# A nanobody against a plasmid stabilization protein

The target is a plasmid stabilization protein from Candidatus Magasanikbacteria, possibly a single domain of it.

Target sequence: MHIFFHRVYLKRFHRLSPFIKRLTERTIQIFKENPFDPRLHNHVLHGSMNGRRAISVTHEVRIIFEEKDSHTIILFLDIGRHDQVY

Starting nanobody: QVQLVESGGGLVQAGDSLRVSCAGSGFTFEDNAMGWFRQAPGKEREFVASIFLEGLTDYADSVRGRFTISRDNAESMMYLQMNSLKPEDTAVYYCAASRIFILGADTESLYDYWGQGTQVTVSS

Co-folded model of the target and the binder:
Amino acid sequence: MHIFFHRVYLKRFHRLSPFIKRLTERTIQIFKENPFDPRLHNHVLHGSMNGRRAISVTHEVRIIFEEKDSHTIILFLDIGRHDQVY
Amino acid sequence: QVQLVESGGGLVQAGDSLRVSCAGSGFTFEDNAMGWFRQAPGKEREFVASIFLEGLTDYADSVRGRFTISRDNAESMMYLQMNSLKPEDTAVYYCAASRIFILGADTESLYDYWGQGTQVTVSS
Repeated sequence: MHIFFHRVYLKRFHRLSPFIKRLTERTIQIFKENPFDPRLHNHVLHGSMNGRRAISVTHEVRIIFEEKDSHTIILFLDIGRHDQVY
Repeated sequence: QVQLVESGGGLVQAGDSLRVSCAGSGFTFEDNAMGWFRQAPGKEREFVASIFLEGLTDYADSVRGRFTISRDNAESMMYLQMNSLKPEDTAVYYCAASRIFILGADTESLYDYWGQGTQVTVSS
């Protein structure tokens, strides 16, 4: 599995608190081991976000991503609070 | 100009530990994926470990649990701690860096910059 990171994701990630950064890294490690781990709440998005998915870092903080080639190529597009990324 | 320079290689006995280092210059360590590869005589260069951001790591199965990759962005250094060394770990070890923001960078083509290597020899 290759996970690529968009510049928007990196910019917003670097503005997160150290605590949320650590939780984000743990969330990504869970995703790497099993993208469908129930803790991730991995789900498809609709409407203007059609073709994208989300996972949860916390109740409020989400990672927005796309999948290609049967989950072998992942592009992390954005990270932030629900009202900032949708 | 980007430069990567490995150091810390040497001759050790099976079961020993060794730490190799990679000093970087000419780029910011901030978001670059970095990794270690190795090449044994007569073999293709193979992936050993990679690191992205503050702790997103990946390892070849042959070294998982024995090797630890780390980095210090303030000092522009990357490290590979090698424990429980085996004769089959004998190789030239190369550090590498990518311009791509990636986790799981386990192939040579994903890396843009390479060091000249440091020899690690493990005797039985």

Both chains are numbered sequentially, with no antibody scheme. The target's site comprises M1, a strand from H2 to F5, and the helical residues L10, H14, R22, E25, I28, Q29 and K32. The nanobody's CDR3 pairs with the strand, backbone to backbone, while CDR1 and CDR2 reach the helices.

All structures and effects on binding here are computed, so they are plausible estimates rather than measurements. Each variant carries swaps in the nanobody and is compared with the parent sequence, the best design up to that point.

## L53→F

Predicted binding is much weaker with L53→F. In CDR2, L53 rests against target F13, but the variant cannot be placed on the target reliably. The ring may be too bulky for the space that leucine occupies.

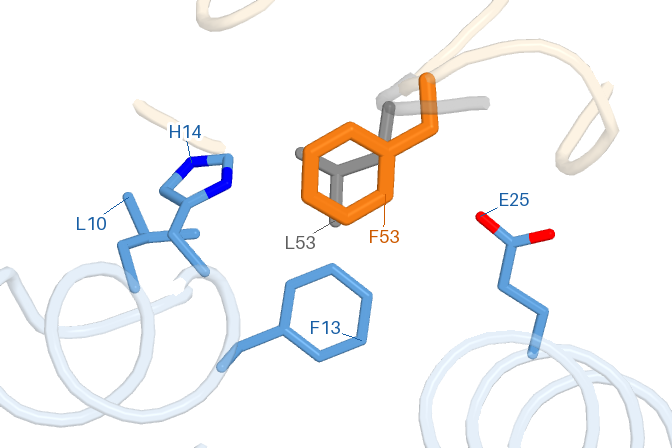
L53→F near target F13 and H14, with the old side chain gray, the new one orange and target residues blue. Dashes in these pictures mark polar contacts in a single prediction; the text counts only contacts that most of the models share.

## L56→K + F101→D + G104→E

This variant is far inferior by the score, and its binding mode is uncertain. In the parent, L56 lies against target E25 and I28, F101 covers target F5 and L10, and the G104 backbone hydrogen-bonds to target H2. Burying new charges is a plausible cost, though no single swap can be blamed.

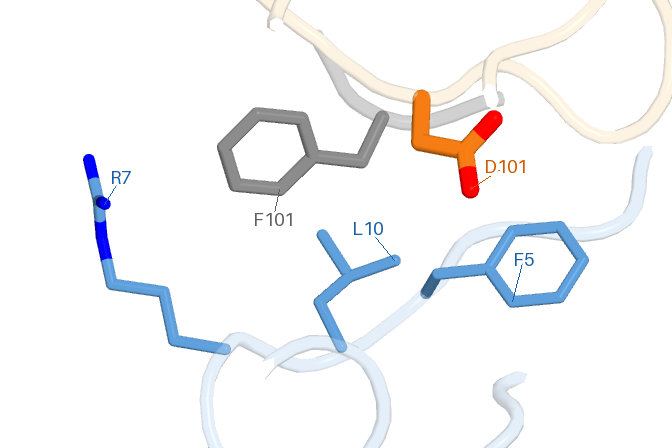
F101→D, laid onto the parent's pose, beside target F5, R7 and L10.

## E54→H + L56→Q + D106→Y

These swaps make predicted binding much weaker and leave no dependable model of the complex. E54 has no lasting target contact to lose. However, glutamine makes the L56 contact with target I28 more polar, and tyrosine replaces the carboxylate that bonds to target H2. Either could matter.

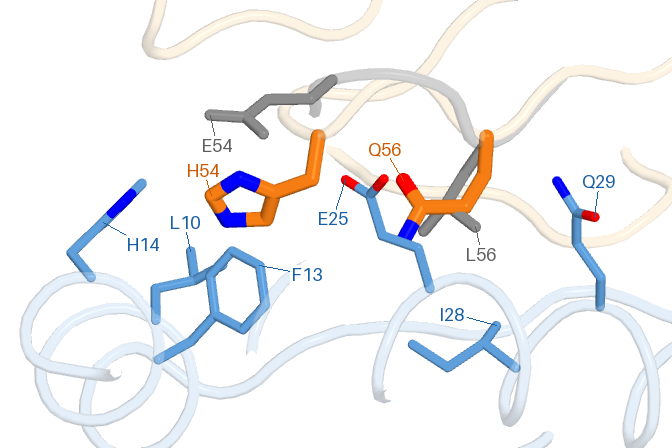
L56→Q + E54→H, laid onto the parent's pose, near target F13, E25 and I28.

## T57→D

T57→D is far inferior by the score. T57 makes a backbone hydrogen bond with target K32, which aspartate could in principle keep, yet the variant finds no convincing placement. The contacts leave this unexplained.

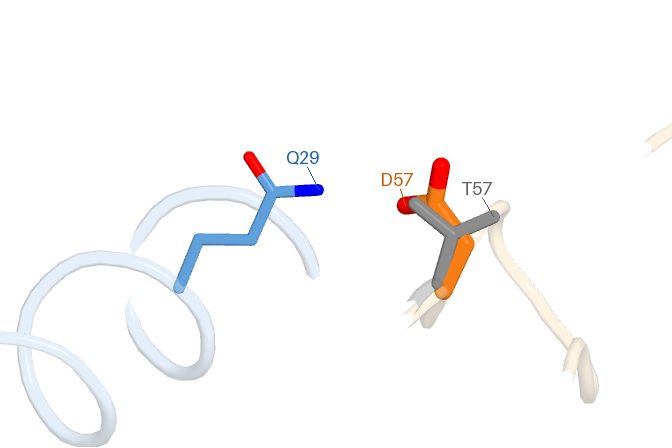
T57→D, laid onto the parent's pose, beside target Q29.

## F52→L + F101→R + L103→F

Predicted binding is far weaker for this combination, with no trustworthy docking. All three original side chains touch target F5, and L103 also reaches target I3 and K32. Reshaping so much of one hydrophobic cluster may be disruptive, but the individual effects are hidden.

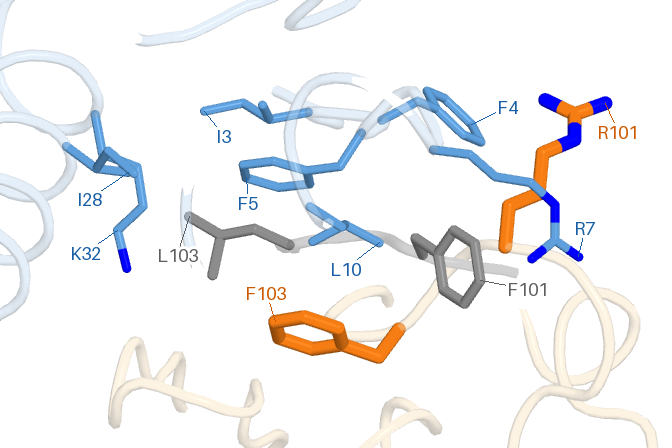
F101→R + L103→F, laid onto the parent's pose, near target I3, F5, R7 and L10.

## E54→W

With E54→W, the design is much inferior by the score and its position on the target is unresolved. Since E54 makes no persistent contact, no lost bond accounts for this. Tryptophan might crowd the interface or alter the shape of CDR2.

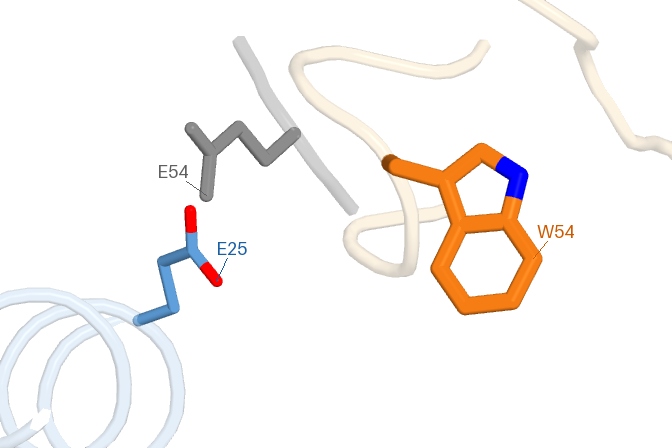
E54→W beside target E25.

## F52→L + L103→Y + L110→E

Here predicted binding is much weaker, and no reliable complex emerges. The swaps remove the F52 ring from target F5, bring a hydroxyl toward the nonpolar patch under L103, and charge a position that only grazes target H2. Their costs cannot be separated, and the starting sequence remains the parent.

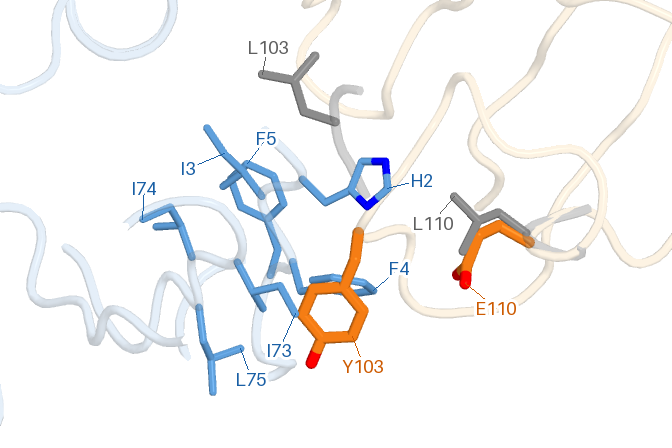
L103→Y + L110→E, laid onto the parent's pose, near target H2, I3, F4 and F5.

## G55→R

G55→R gives stronger predicted binding and becomes the parent sequence. Glycine only brushes target E25 and Q29, whereas arginine lies against E25 and gains a backbone hydrogen bond with Q29. A long, positive side chain probably suits this spot by adding contact beside an acidic residue.

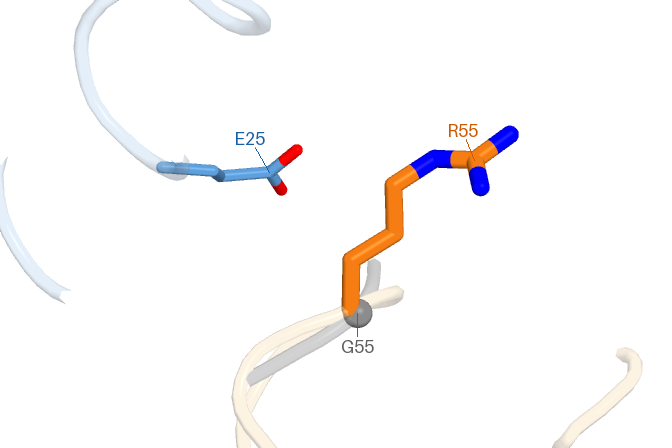
G55→R beside target E25.

## L56→F

The L56→F variant is far inferior by the score. Phenylalanine still touches target E25 and I28, but L53 loses target F13, and T57 loses its backbone bond with target K32. The larger ring seems to keep its own contacts by displacing its CDR2 neighbors.

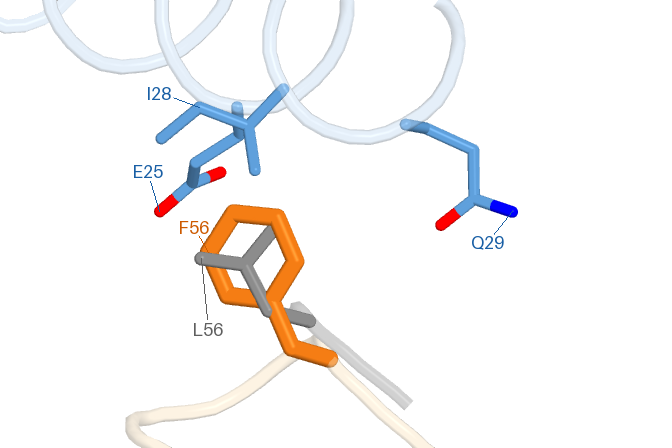
L56→F among target E25, I28 and Q29.

## F101→Q + I102→V

Predicted binding is weaker with this pair. Q101 keeps the backbone bond to target F5 and the contact with target L10, but no longer packs against F5. The shorter V102 holds target F4 and releases target H2, which L110 now touches. Thinner packing along the strand may be responsible, though neither swap is tested alone.

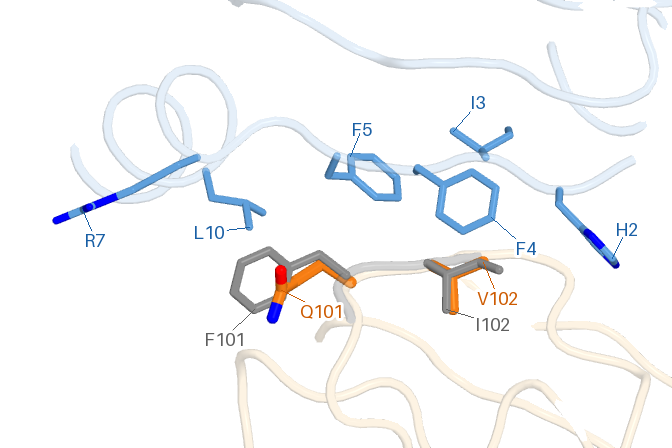
F101→Q + I102→V along target H2 to F5, with R7 and L10.

## I100→L + L103→A

This pair is superior by the score and is carried forward. L100 makes only glancing contact with target F4, where isoleucine packed. A103 keeps the backbone bond to target I3 and touches target F5, but gives up side-chain contact with I3 and target K32. L110 gains contact with target H2. These mostly reduced contacts do not readily explain the gain.

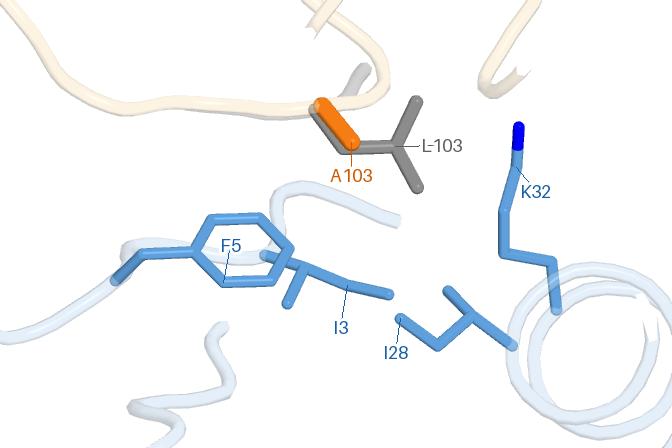
L103→A near target I3, F5, I28 and K32.

## R55→N + D58→E + D106→E

These swaps leave predicted binding much weaker. In the current parent, R55 forms a salt bridge with target E25 and leans on target R22 despite their like charges. N55 hydrogen-bonds with target E25 and Q29 but loses the bridge and the packing. E58 preserves the salt bridge to target K32, while E106 loses the bond to target H2. The losses at 55 and 106 are the likeliest causes.

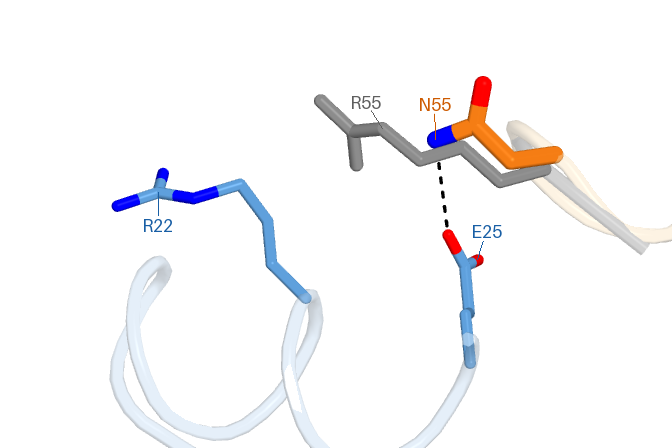
R55→N beside target R22 and E25.

## A103→F

Predicted binding is stronger with A103→F, which gives the next parent sequence. The backbone bond to target I3 persists. Where the alanine side chain touches only target F5, the ring contacts target I3, F5, I28, Q29 and K32, apparently filling a hollow between strand and helix. Phenylalanine also appeared here alongside F52→L + F101→R, which shows how a combination on a different parent can mask a useful residue.

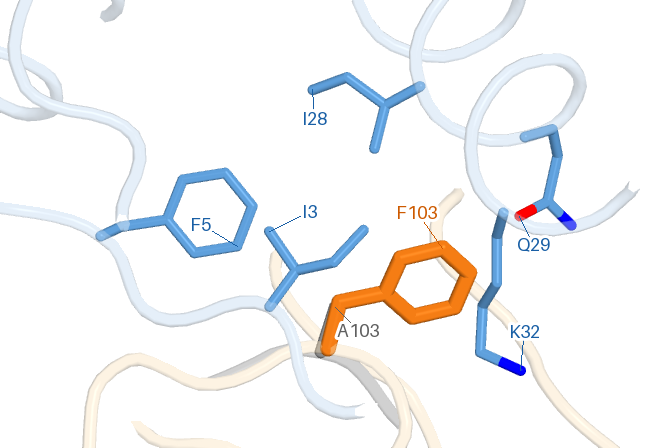
A103→F among target I3, F5, I28, Q29 and K32.

## E30→R + L53→G + F101→S

The variant is superior by the score, and all three swaps pass into the parent sequence. In CDR1, R30 adds a hydrogen bond to the existing contact with target H14, and D31 now touches target L10. G53 gives up target F13. S101 keeps its backbone bond to target F5 but sheds packing with target F5, R7 and L10, and R55 loses a backbone bond with target E25. Smaller side chains may let CDR1 settle closer, but no swap can be credited alone.

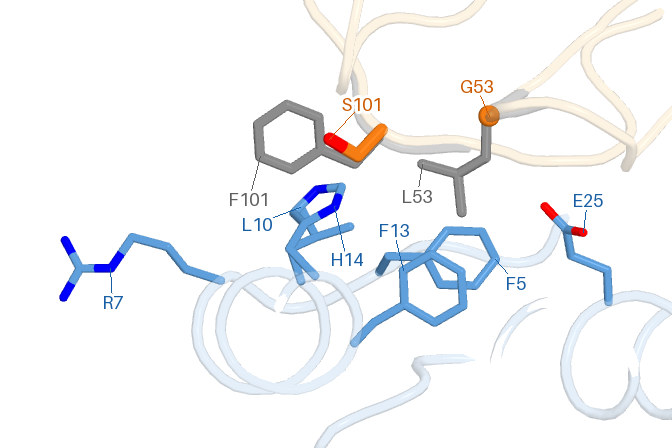
F101→S + L53→G near target F5, L10, F13 and H14.

## R55→Q + F103→V

This pair is inferior by the score. Q55 still touches target E25 and hydrogen-bonds to the backbone of target R22, but cannot form the salt bridge. V103 retains target I3, F5 and K32 while falling short of target I28 and Q29. Elsewhere, S101 gains packing, while F52 leaves target L10 and L110 leaves target H2. Both the lost charge and the shorter reach may contribute.

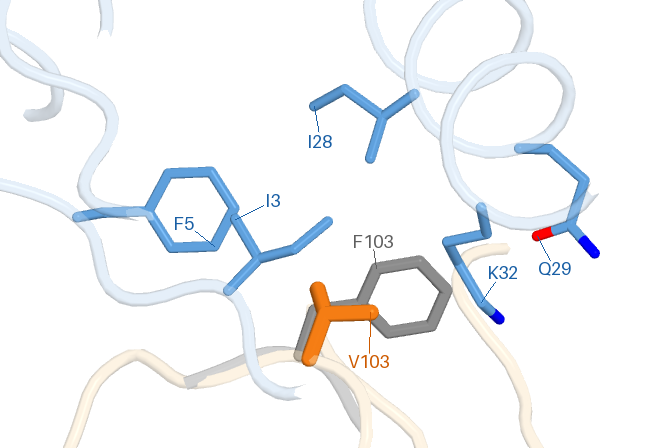
F103→V among target I3, F5, I28, Q29 and K32.

## F103→W

F103→W makes predicted binding far weaker. Tryptophan keeps most of phenylalanine's partners but loses target F5, which L56 now touches. The hydrogen bonds from T57 to target Q29 and from D106 to target H2 disappear, as does the L110 contact with H2. The double ring is probably too large, shifting both loops.

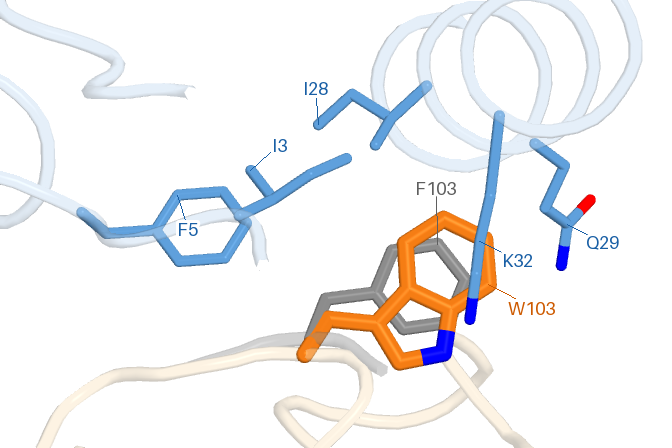
F103→W among target I3, F5, I28, Q29 and K32.

## T57→I + S101→R + F103→L

These swaps are far inferior by the score. The backbone bond at 57 moves from target Q29 to K32. R101 keeps the strand pairing and touches target L10, but brings a positive charge close to target R7. L103 misses target I28 and Q29, although L100 gains contact with target F4. Repulsion and an underfilled hollow are both plausible costs.

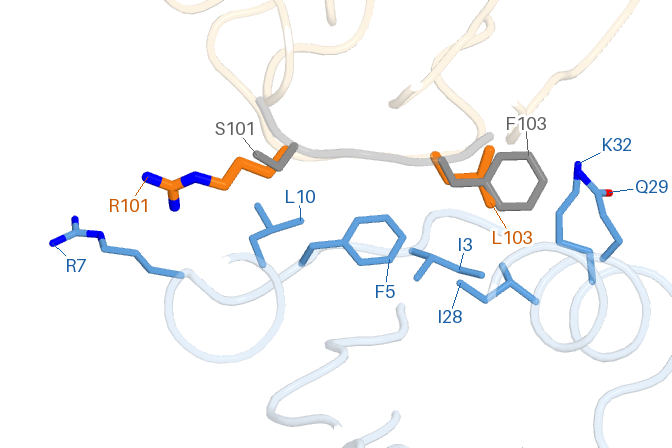
F103→L + S101→R near target F5, R7, L10, I28 and Q29.

## What this target wants from a binder

The best design carries E30→R + L53→G + G55→R + I100→L + F101→S + L103→F. It is far superior to the start by the score, and its interface is confidently modelled.

Final nanobody: QVQLVESGGGLVQAGDSLRVSCAGSGFTFRDNAMGWFRQAPGKEREFVASIFGERLTDYADSVRGRFTISRDNAESMMYLQMNSLKPEDTAVYYCAASRLSIFGADTESLYDYWGQGTQVTVSS

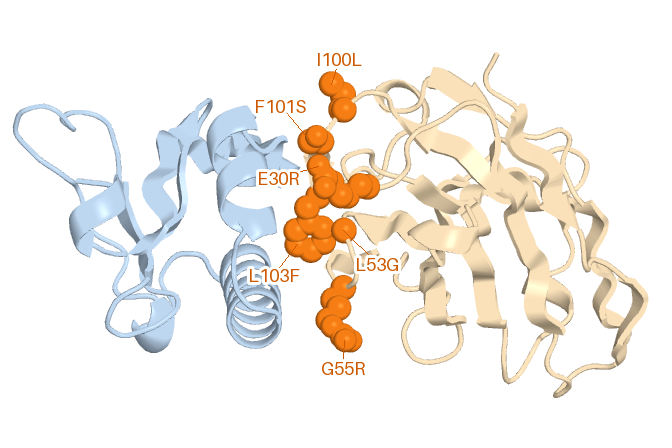
The final complex, with the target pale blue, the nanobody pale orange and side chains that differ from the start as orange spheres.

The predictions favor a CDR3 whose backbone pairs with target F5 and I3 at positions 101 and 103. Serine suffices at 101 in the final setting. At 103 they favor phenylalanine, large enough to span strand and helix. I102, G104, D106 and L110 complete the contacts around target H2 and F4.

In CDR2, they favor arginine at 55 beside target E25 and leucine at 56 against target I28. The best design also keeps F52 on target F5 and L10, T57 bonded to target Q29, and an acid at 58 facing target K32. In CDR1, R30 and D31 offer hydrogen bonds to target H14.

The clearest swaps to avoid are phenylalanine at 53 or 56, tryptophan at 54 or 103, and aspartate at 57, each of which sharply weakens predicted binding alone. Charge at 101 and replacement of R55 or D106 also look unfavorable, although that evidence comes only from combined swaps.